Scientist: The target is bacterial Ferredoxin III: MITGLTKGGAEWTPQFATHLDQSKCIGCGRCYKVCPRNVLDLVERELDDDNDDEDDNMMVMSLANPADCIGCGSCGRVCPKDCYTYAPA

The starting minibinder is: PPSAAELKQMPYDERMAGALEMLDEVKDVSPELGALQQDILDGYLEKAKGDKELQDLVKIAMETHIDQMAKILQ

Backbone model:
């Protein structure tokens, strides 16, 4: 766990991605593109195939390797659907 | 150095330059936190290297990095 003191002497530690709500995810891939580690994996959604228009909701982001997270918060900042939950490790 | 709010209104190149200035100050405050923030910035630079679409996206992603550095400098 990385922690340190701010200029004013307060303790500071990064917030790590702990949960991704796949029901909100649209599979856009923005978070995958900006993540500096191999935390995320874009996978096919497990849905019935009776939907003829599959342009939306075919892909979903997976929090595949949360232990690799560096705590930058980028994934949440670029997510259009607010899928991420963060906490200290 | 520009404030976090000012940096968030700048285009990619100016935002990156200001982030580098903030990072230098963070390293003076805490070598350990500075090392983390350097790792994050290095990741952005590699992702966006020569790719203008990724630069636009990284510009948005950097807002959290800038906020973290601003908090560390308080």

Colleague: All structures and binding effects discussed here are computed, not measured.

Scientist: The first round changes the binder's Y to F at position 44 and L to M at 57. Y44 hydrogen-bonds to target S74, and L57 rests against target R30, K33, V34 and V78. What happens?

Colleague: The design ranks about the same, so the start remains our reference. F44 trades the hydrogen bond for packing against target C72 and S74, while M57 loses target V78. The tyrosine hydroxyl seems dispensable.

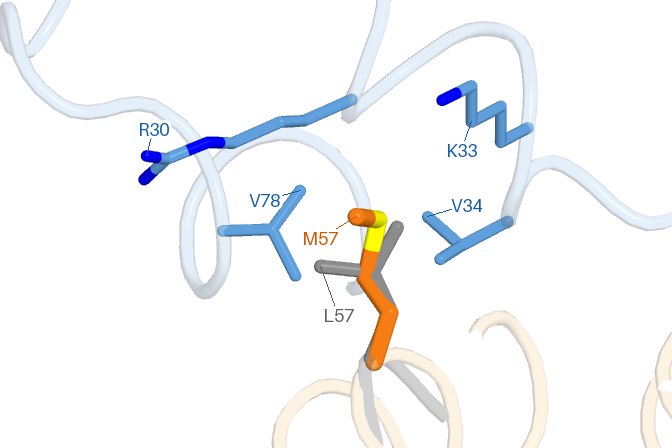
L to M at position 57, with the old side chain gray, the new one orange, and target R30, K33, V34 and V78 blue. Here and below, any dashes link polar atoms that lie close in one sampled model; the text goes by what most predictions agree on, which may be fewer bonds.

Scientist: What about Y to F at 44 with D to E at 39, where the aspartate only grazes target R37 and I70?

Colleague: That is predicted to improve binding and becomes the reference. E39 forms a salt bridge with target R37 and lies against I70, while F44 again meets target C72 and S74. Glutamate's extra carbon probably helps its charge reach the arginine, though this mutation is never tested alone.

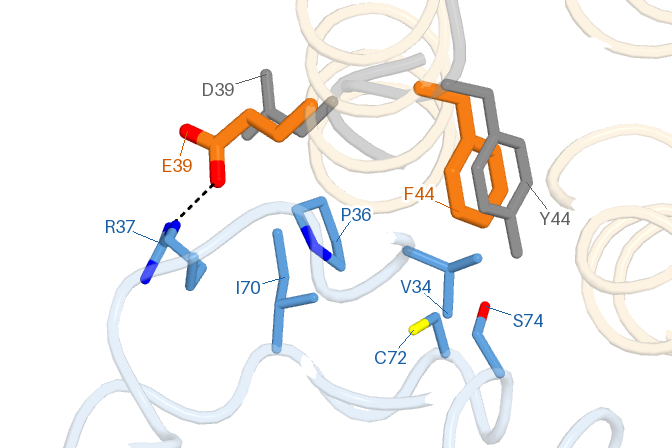
Y to F at 44 and D to E at 39, with target R37, I70, C72 and S74.

Scientist: Next come I to L at 60 and I to K at 72. I60 brushes target R77 and V78; I72 leans on target W12 and shares a backbone hydrogen bond with target K7.

Colleague: The pair ranks far worse, and no reliable bound arrangement emerges. With no contacts to inspect, I can only suspect that a charged lysine is a poor substitute for hydrophobic packing against tryptophan.

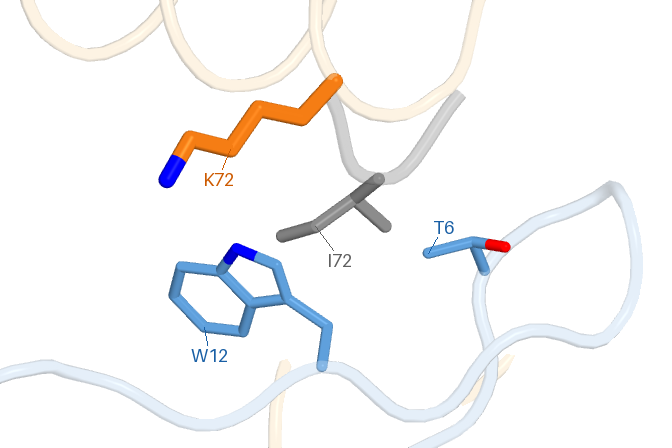
I to K at 72, overlaid on the reference pose, with target T6 and W12.

Scientist: Take L to I at 33, E to I at 39 and K to Y at 47. L33 touches target G4 and W12, and E39 has its salt bridge. K47 meets target K33 and C35, hydrogen-bonding to the latter's backbone.

Colleague: The modelled interaction gets much weaker. I33 keeps only target W12, I39 has no stable partner, and Y47 hardly reaches target K33. Losing two polar links could explain it, but so could poorer packing at 33.

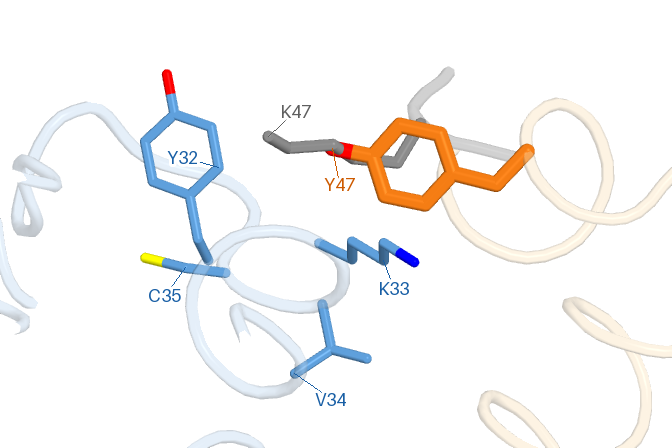
K to Y at 47, beside target K33 and C35.

Scientist: And F to L at 44 with L to F at 73? F44 covers target C72 and S74, while L73 skims target K7.

Colleague: This ranks far worse. L44 touches target V34 instead of those partners, and F73 stays marginal. Since tyrosine and phenylalanine both serve at 44, that space may need an aromatic ring.

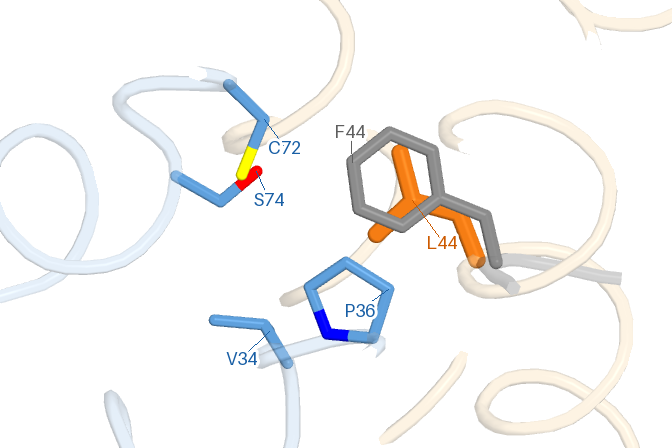
F to L at 44, with target V34, P36, C72 and S74.

Scientist: Suppose we change K to A at 47 and Q to Y at 74. K47 holds target K33 and C35, and binder Q74 bonds backbone to backbone with target G8.

Colleague: Those are predicted to impair binding severely. A47 scarcely meets target K33, and Y74 makes no lasting contact. Both hydrogen bonds disappear, a plausible cause, though I cannot separate their contributions.

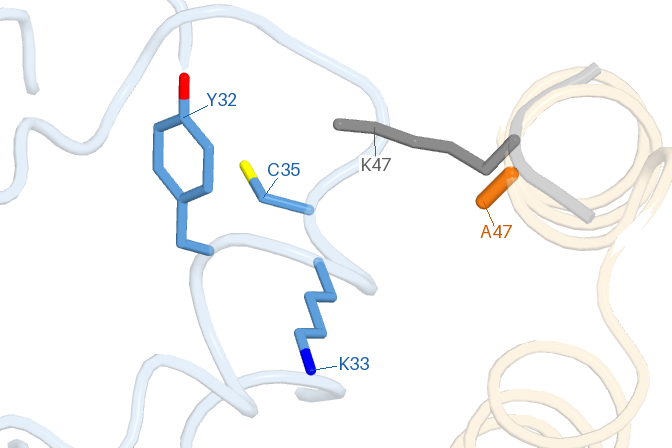
K to A at 47, near target Y32, K33 and C35.

Scientist: How about A to G at 61 and K to E at 71? A61 sits against target V34 and S74, and K71 against target W12.

Colleague: The modelled interaction gets stronger, and both mutations enter the reference. G61 only brushes the target, while E71 hydrogen-bonds to target W12. Binder I60 now packs against target V78, and binder T64 bonds to the backbone of target S74. Removing a methyl group may let the helix settle closer, although the bond from E71 could also matter.

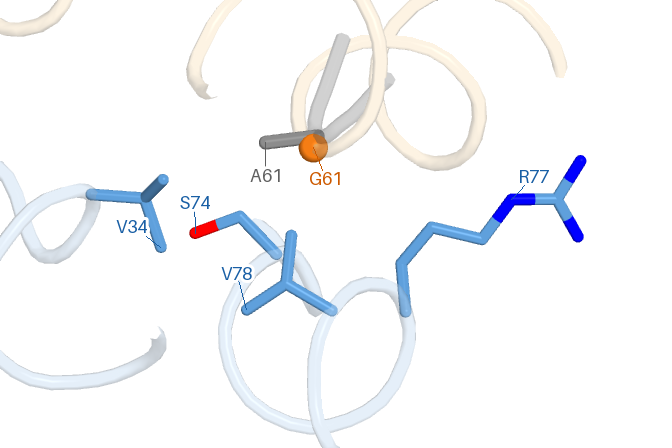
A to G at 61, with target V34, S74, R77 and V78.

Scientist: Now L to F at 54, L to I at 57 and Q to L at 74. L54 touches target K33, L57 spans target R30, K33, V34 and V78, and Q74 has its backbone bond.

Colleague: The design ranks worse. Positions 54 and 74 keep their contacts, but I57 loses target R30 and V78. Elsewhere, binder E63 loses its salt bridge to target R77, while binder E25 gains one to target K7. Isoleucine branches nearer the backbone, which may shift how this helix sits.

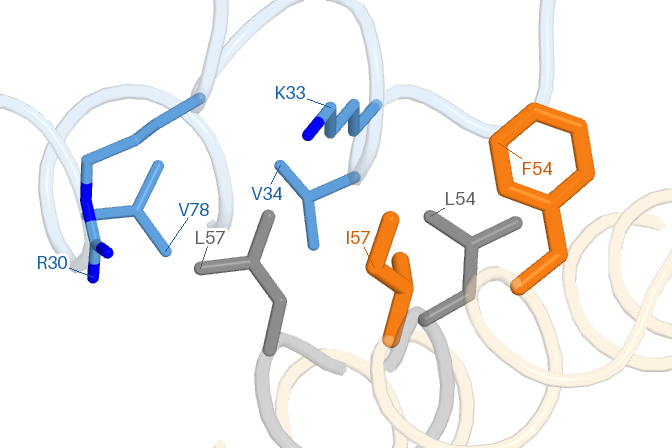
L to I at 57 and L to F at 54, with target R30, K33, V34 and V78.

Scientist: What follows from L to T at 33 and G to R at 61? L33 contacts target G4 and W12; G61 lightly touches target S74, R77 and V78.

Colleague: A much weaker modelled interaction. Yet there are new hydrogen bonds to the target backbone, from T33 to L5 and from R61 to V34 and C35. Binder F44 loses its packing against target P36, C72 and S74, suggesting that the bulky arginine displaces it. Added hydrogen bonds need not repay lost packing.

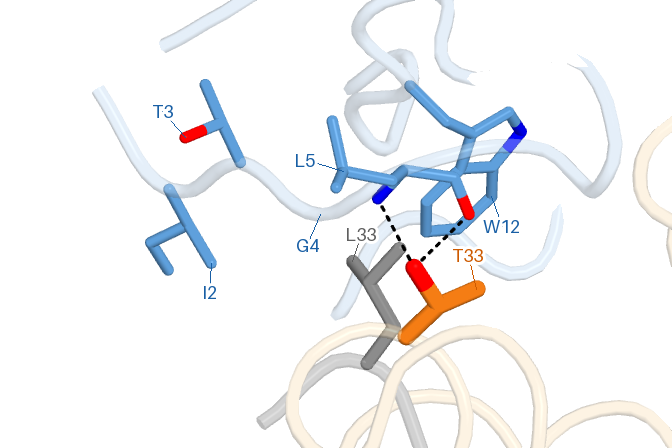
L to T at 33, with target G4, L5 and W12.

Scientist: This round has S to L at 30 and L to F at 73. S30 just reaches target G4 and L5, and L73 target K7.

Colleague: It ranks far worse, and the binder cannot be placed with confidence, so contacts offer no explanation. Serine may suit the binder's loop, but F73 also appears in an earlier poorly ranked pair.

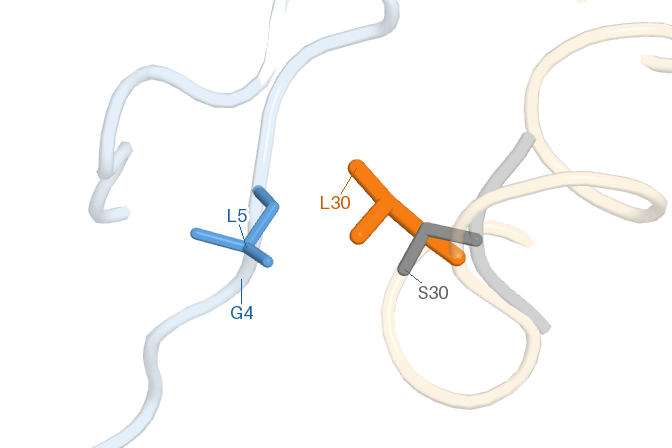
S to L at 30, beside target G4 and L5.

Scientist: Consider I to L at 40, F to S at 44 and Q to I at 68. I40 lies on target I70 and C72, and F44 on target P36, C72 and S74. Q68 touches target W12 and hydrogen-bonds to the target backbone at G71 and C72.

Colleague: Together they are predicted to impair binding greatly. L40 keeps its partners and adds target P36, but S44 disengages. I68 touches target W12 and C72, yet its side chain cannot hydrogen-bond. The missing ring and amide are the likely costs.

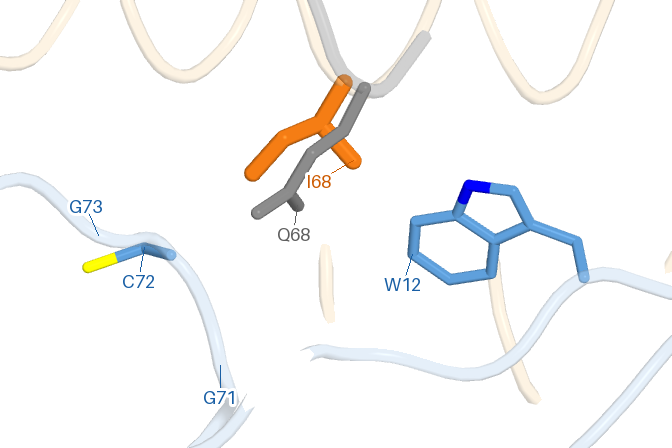
Q to I at 68, with target W12, G71 and C72.

Scientist: What about I to Y at 40, against target I70 and C72, with L to M at 73, on the fringe of target K7?

Colleague: That ranks far worse. Y40 keeps those partners and adds hydrogen bonds to the target backbone at I70 and G71, while M73 remains peripheral. The contacts don't explain the drop.

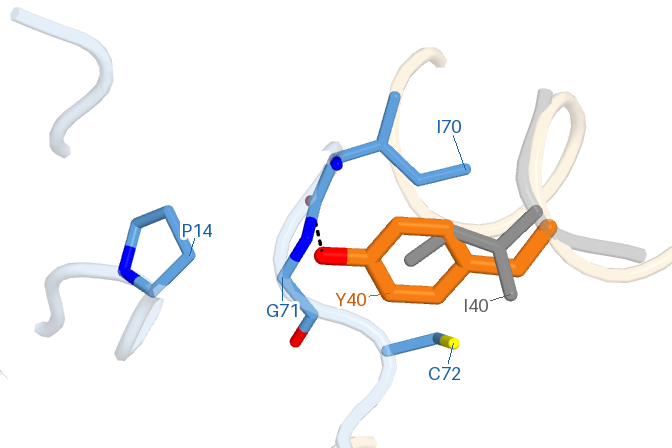
I to Y at 40, with target I70, G71 and C72.

Scientist: Then L to H at 41, I to L at 60 and E to A at 71. L41 has no regular target partner, I60 touches target V78, and E71 bonds to target W12.

Colleague: This ranks better, and all three carry into the reference. L60 reaches both target R77 and V78, H41 stays off the interface, and A71 gives up the hydrogen bond. Leucine's wider contact may help, though it isn't isolated. Its acceptance here also points to K72 as the trouble in the earlier pairing.

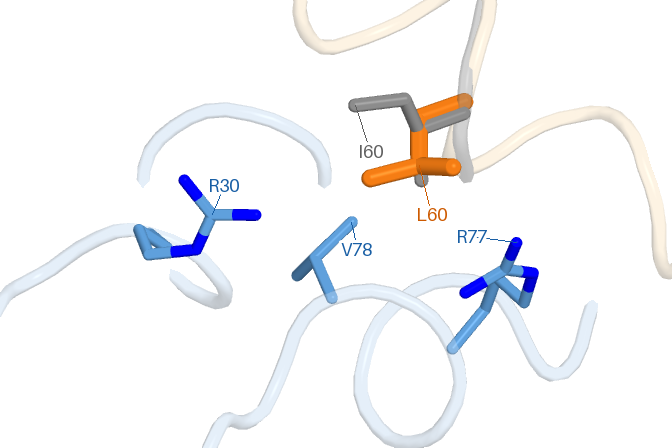
I to L at 60, with target R30, R77 and V78.

Scientist: How do E to M at 32, L to A at 60 and E to D at 63 fare? E32 touches target I2, L60 covers target R77 and V78, and E63 forms a salt bridge with that arginine.

Colleague: The modelled interaction gets weaker. M32 adds target T3, but A60 and D63 hardly reach their partners. Shortening both probably loosens this patch, even though binder D67 picks up a salt bridge to target R77.

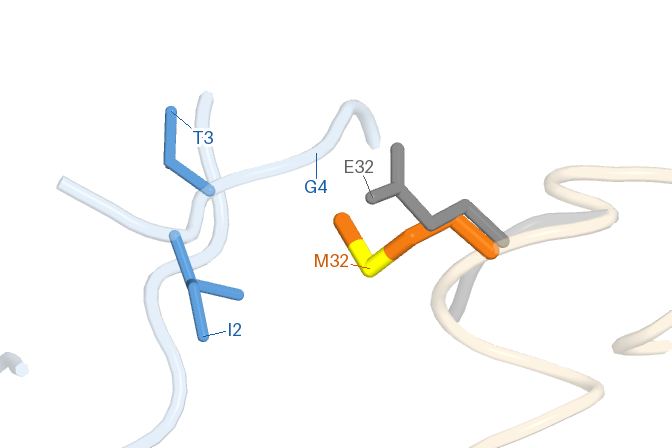
E to M at 32, near target I2, T3 and G4.

Scientist: And L to R at 33 with K to R at 47? L33 now nestles against target G4, W12 and P14; K47 touches target K33 and bonds to the backbone of target C35.

Colleague: The pair ranks far worse. R33 retains only target W12. R47 bonds to the target backbone at C35 and R37 but leaves target K33. I suspect the lost packing, especially where a charge replaces leucine.

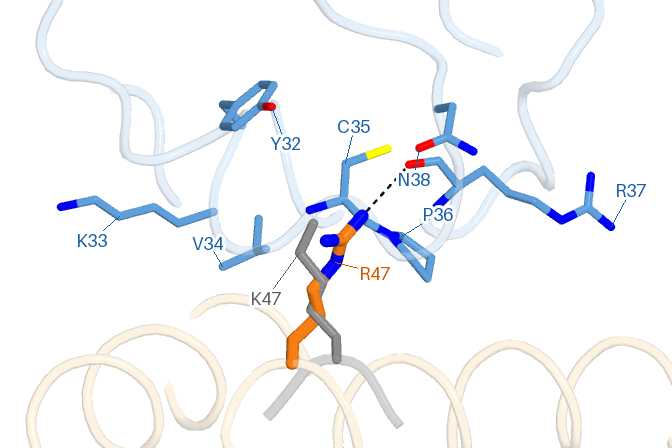
K to R at 47, with target K33, C35 and R37.

Scientist: Another round brings Q to K at 9, E to V at 32 and A to D at 70. Of these, only E32 has a consistent partner, target I2.

Colleague: Predicted binding is essentially unchanged, so the reference stays. V32 grazes target I2 and T3, while K9 and D70 make no stable contact. These positions seem to contribute little.

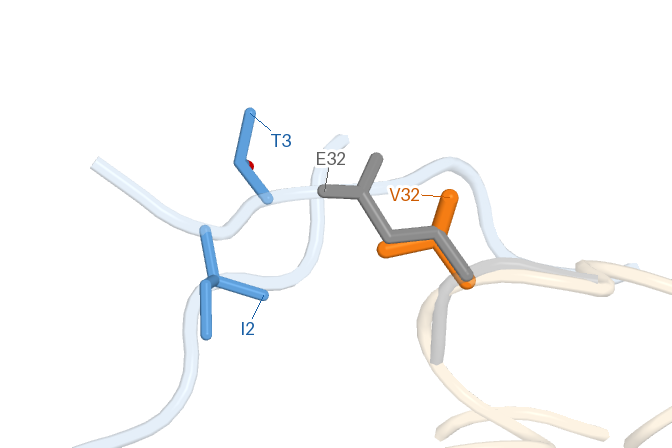
E to V at 32, beside target I2 and T3.

Scientist: What if L to R at 33 comes with Q to R at 37? L33 has the same partners, and Q37 barely reaches target W12.

Colleague: That is predicted to impair binding sharply, leaving no trustworthy pose. Two large, charged side chains may be incompatible with the hydrophobic surface around target W12.

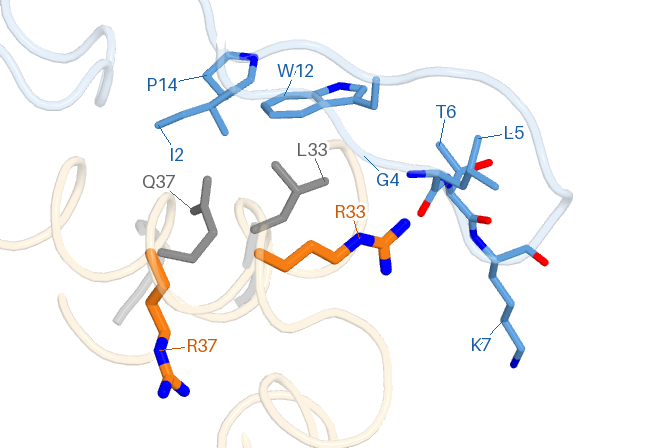
L to R at 33 and Q to R at 37, overlaid on the reference pose, with target G4, W12 and P14.

Scientist: Which design ranks best overall?

Colleague: The one carrying E39, H41, F44, L60, G61 and A71. It ranks far better than the start, with a confidently predicted interface: PPSAAELKQMPYDERMAGALEMLDEVKDVSPELGALQQEIHDGFLEKAKGDKELQDLVKLGMETHIDQMAAILQ

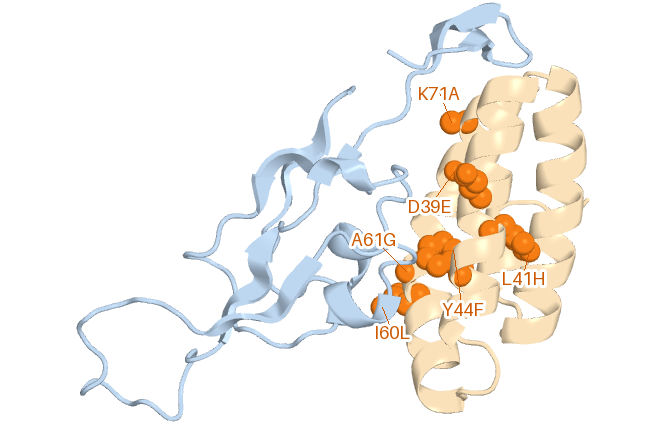
The final complex, with the target pale blue, the binder pale orange, and side chains that differ from the start as orange spheres.

Scientist: So what does this target want from a binder?

Colleague: The predictions favor closely fitted hydrophobic side chains: leucine at 33 against target W12 and P14, leucine at 36 and isoleucine at 40 over target I70, and an aromatic ring at 44 beside target S74. Leucines at 54, 57 and 60 cover the target helices bearing K33, V34, R77 and V78, with a tiny residue at 61.

They also favor polar groups with enough reach: K47 to the backbone of target C35, E63 to target R77, and T64 and Q68 to the target backbone around C72. The binder's backbone at 72 and 74 pairs with target K7 and G8. E39 arrives with an improvement, though its salt bridge is not among the final design's steady contacts.

They disfavor charge at 33 or 72, bulk at 61, tyrosine at 40, losing the ring at 44, and shortening 47, 60 or 63. Because the mutations always come in groups, each single-position preference remains an inference.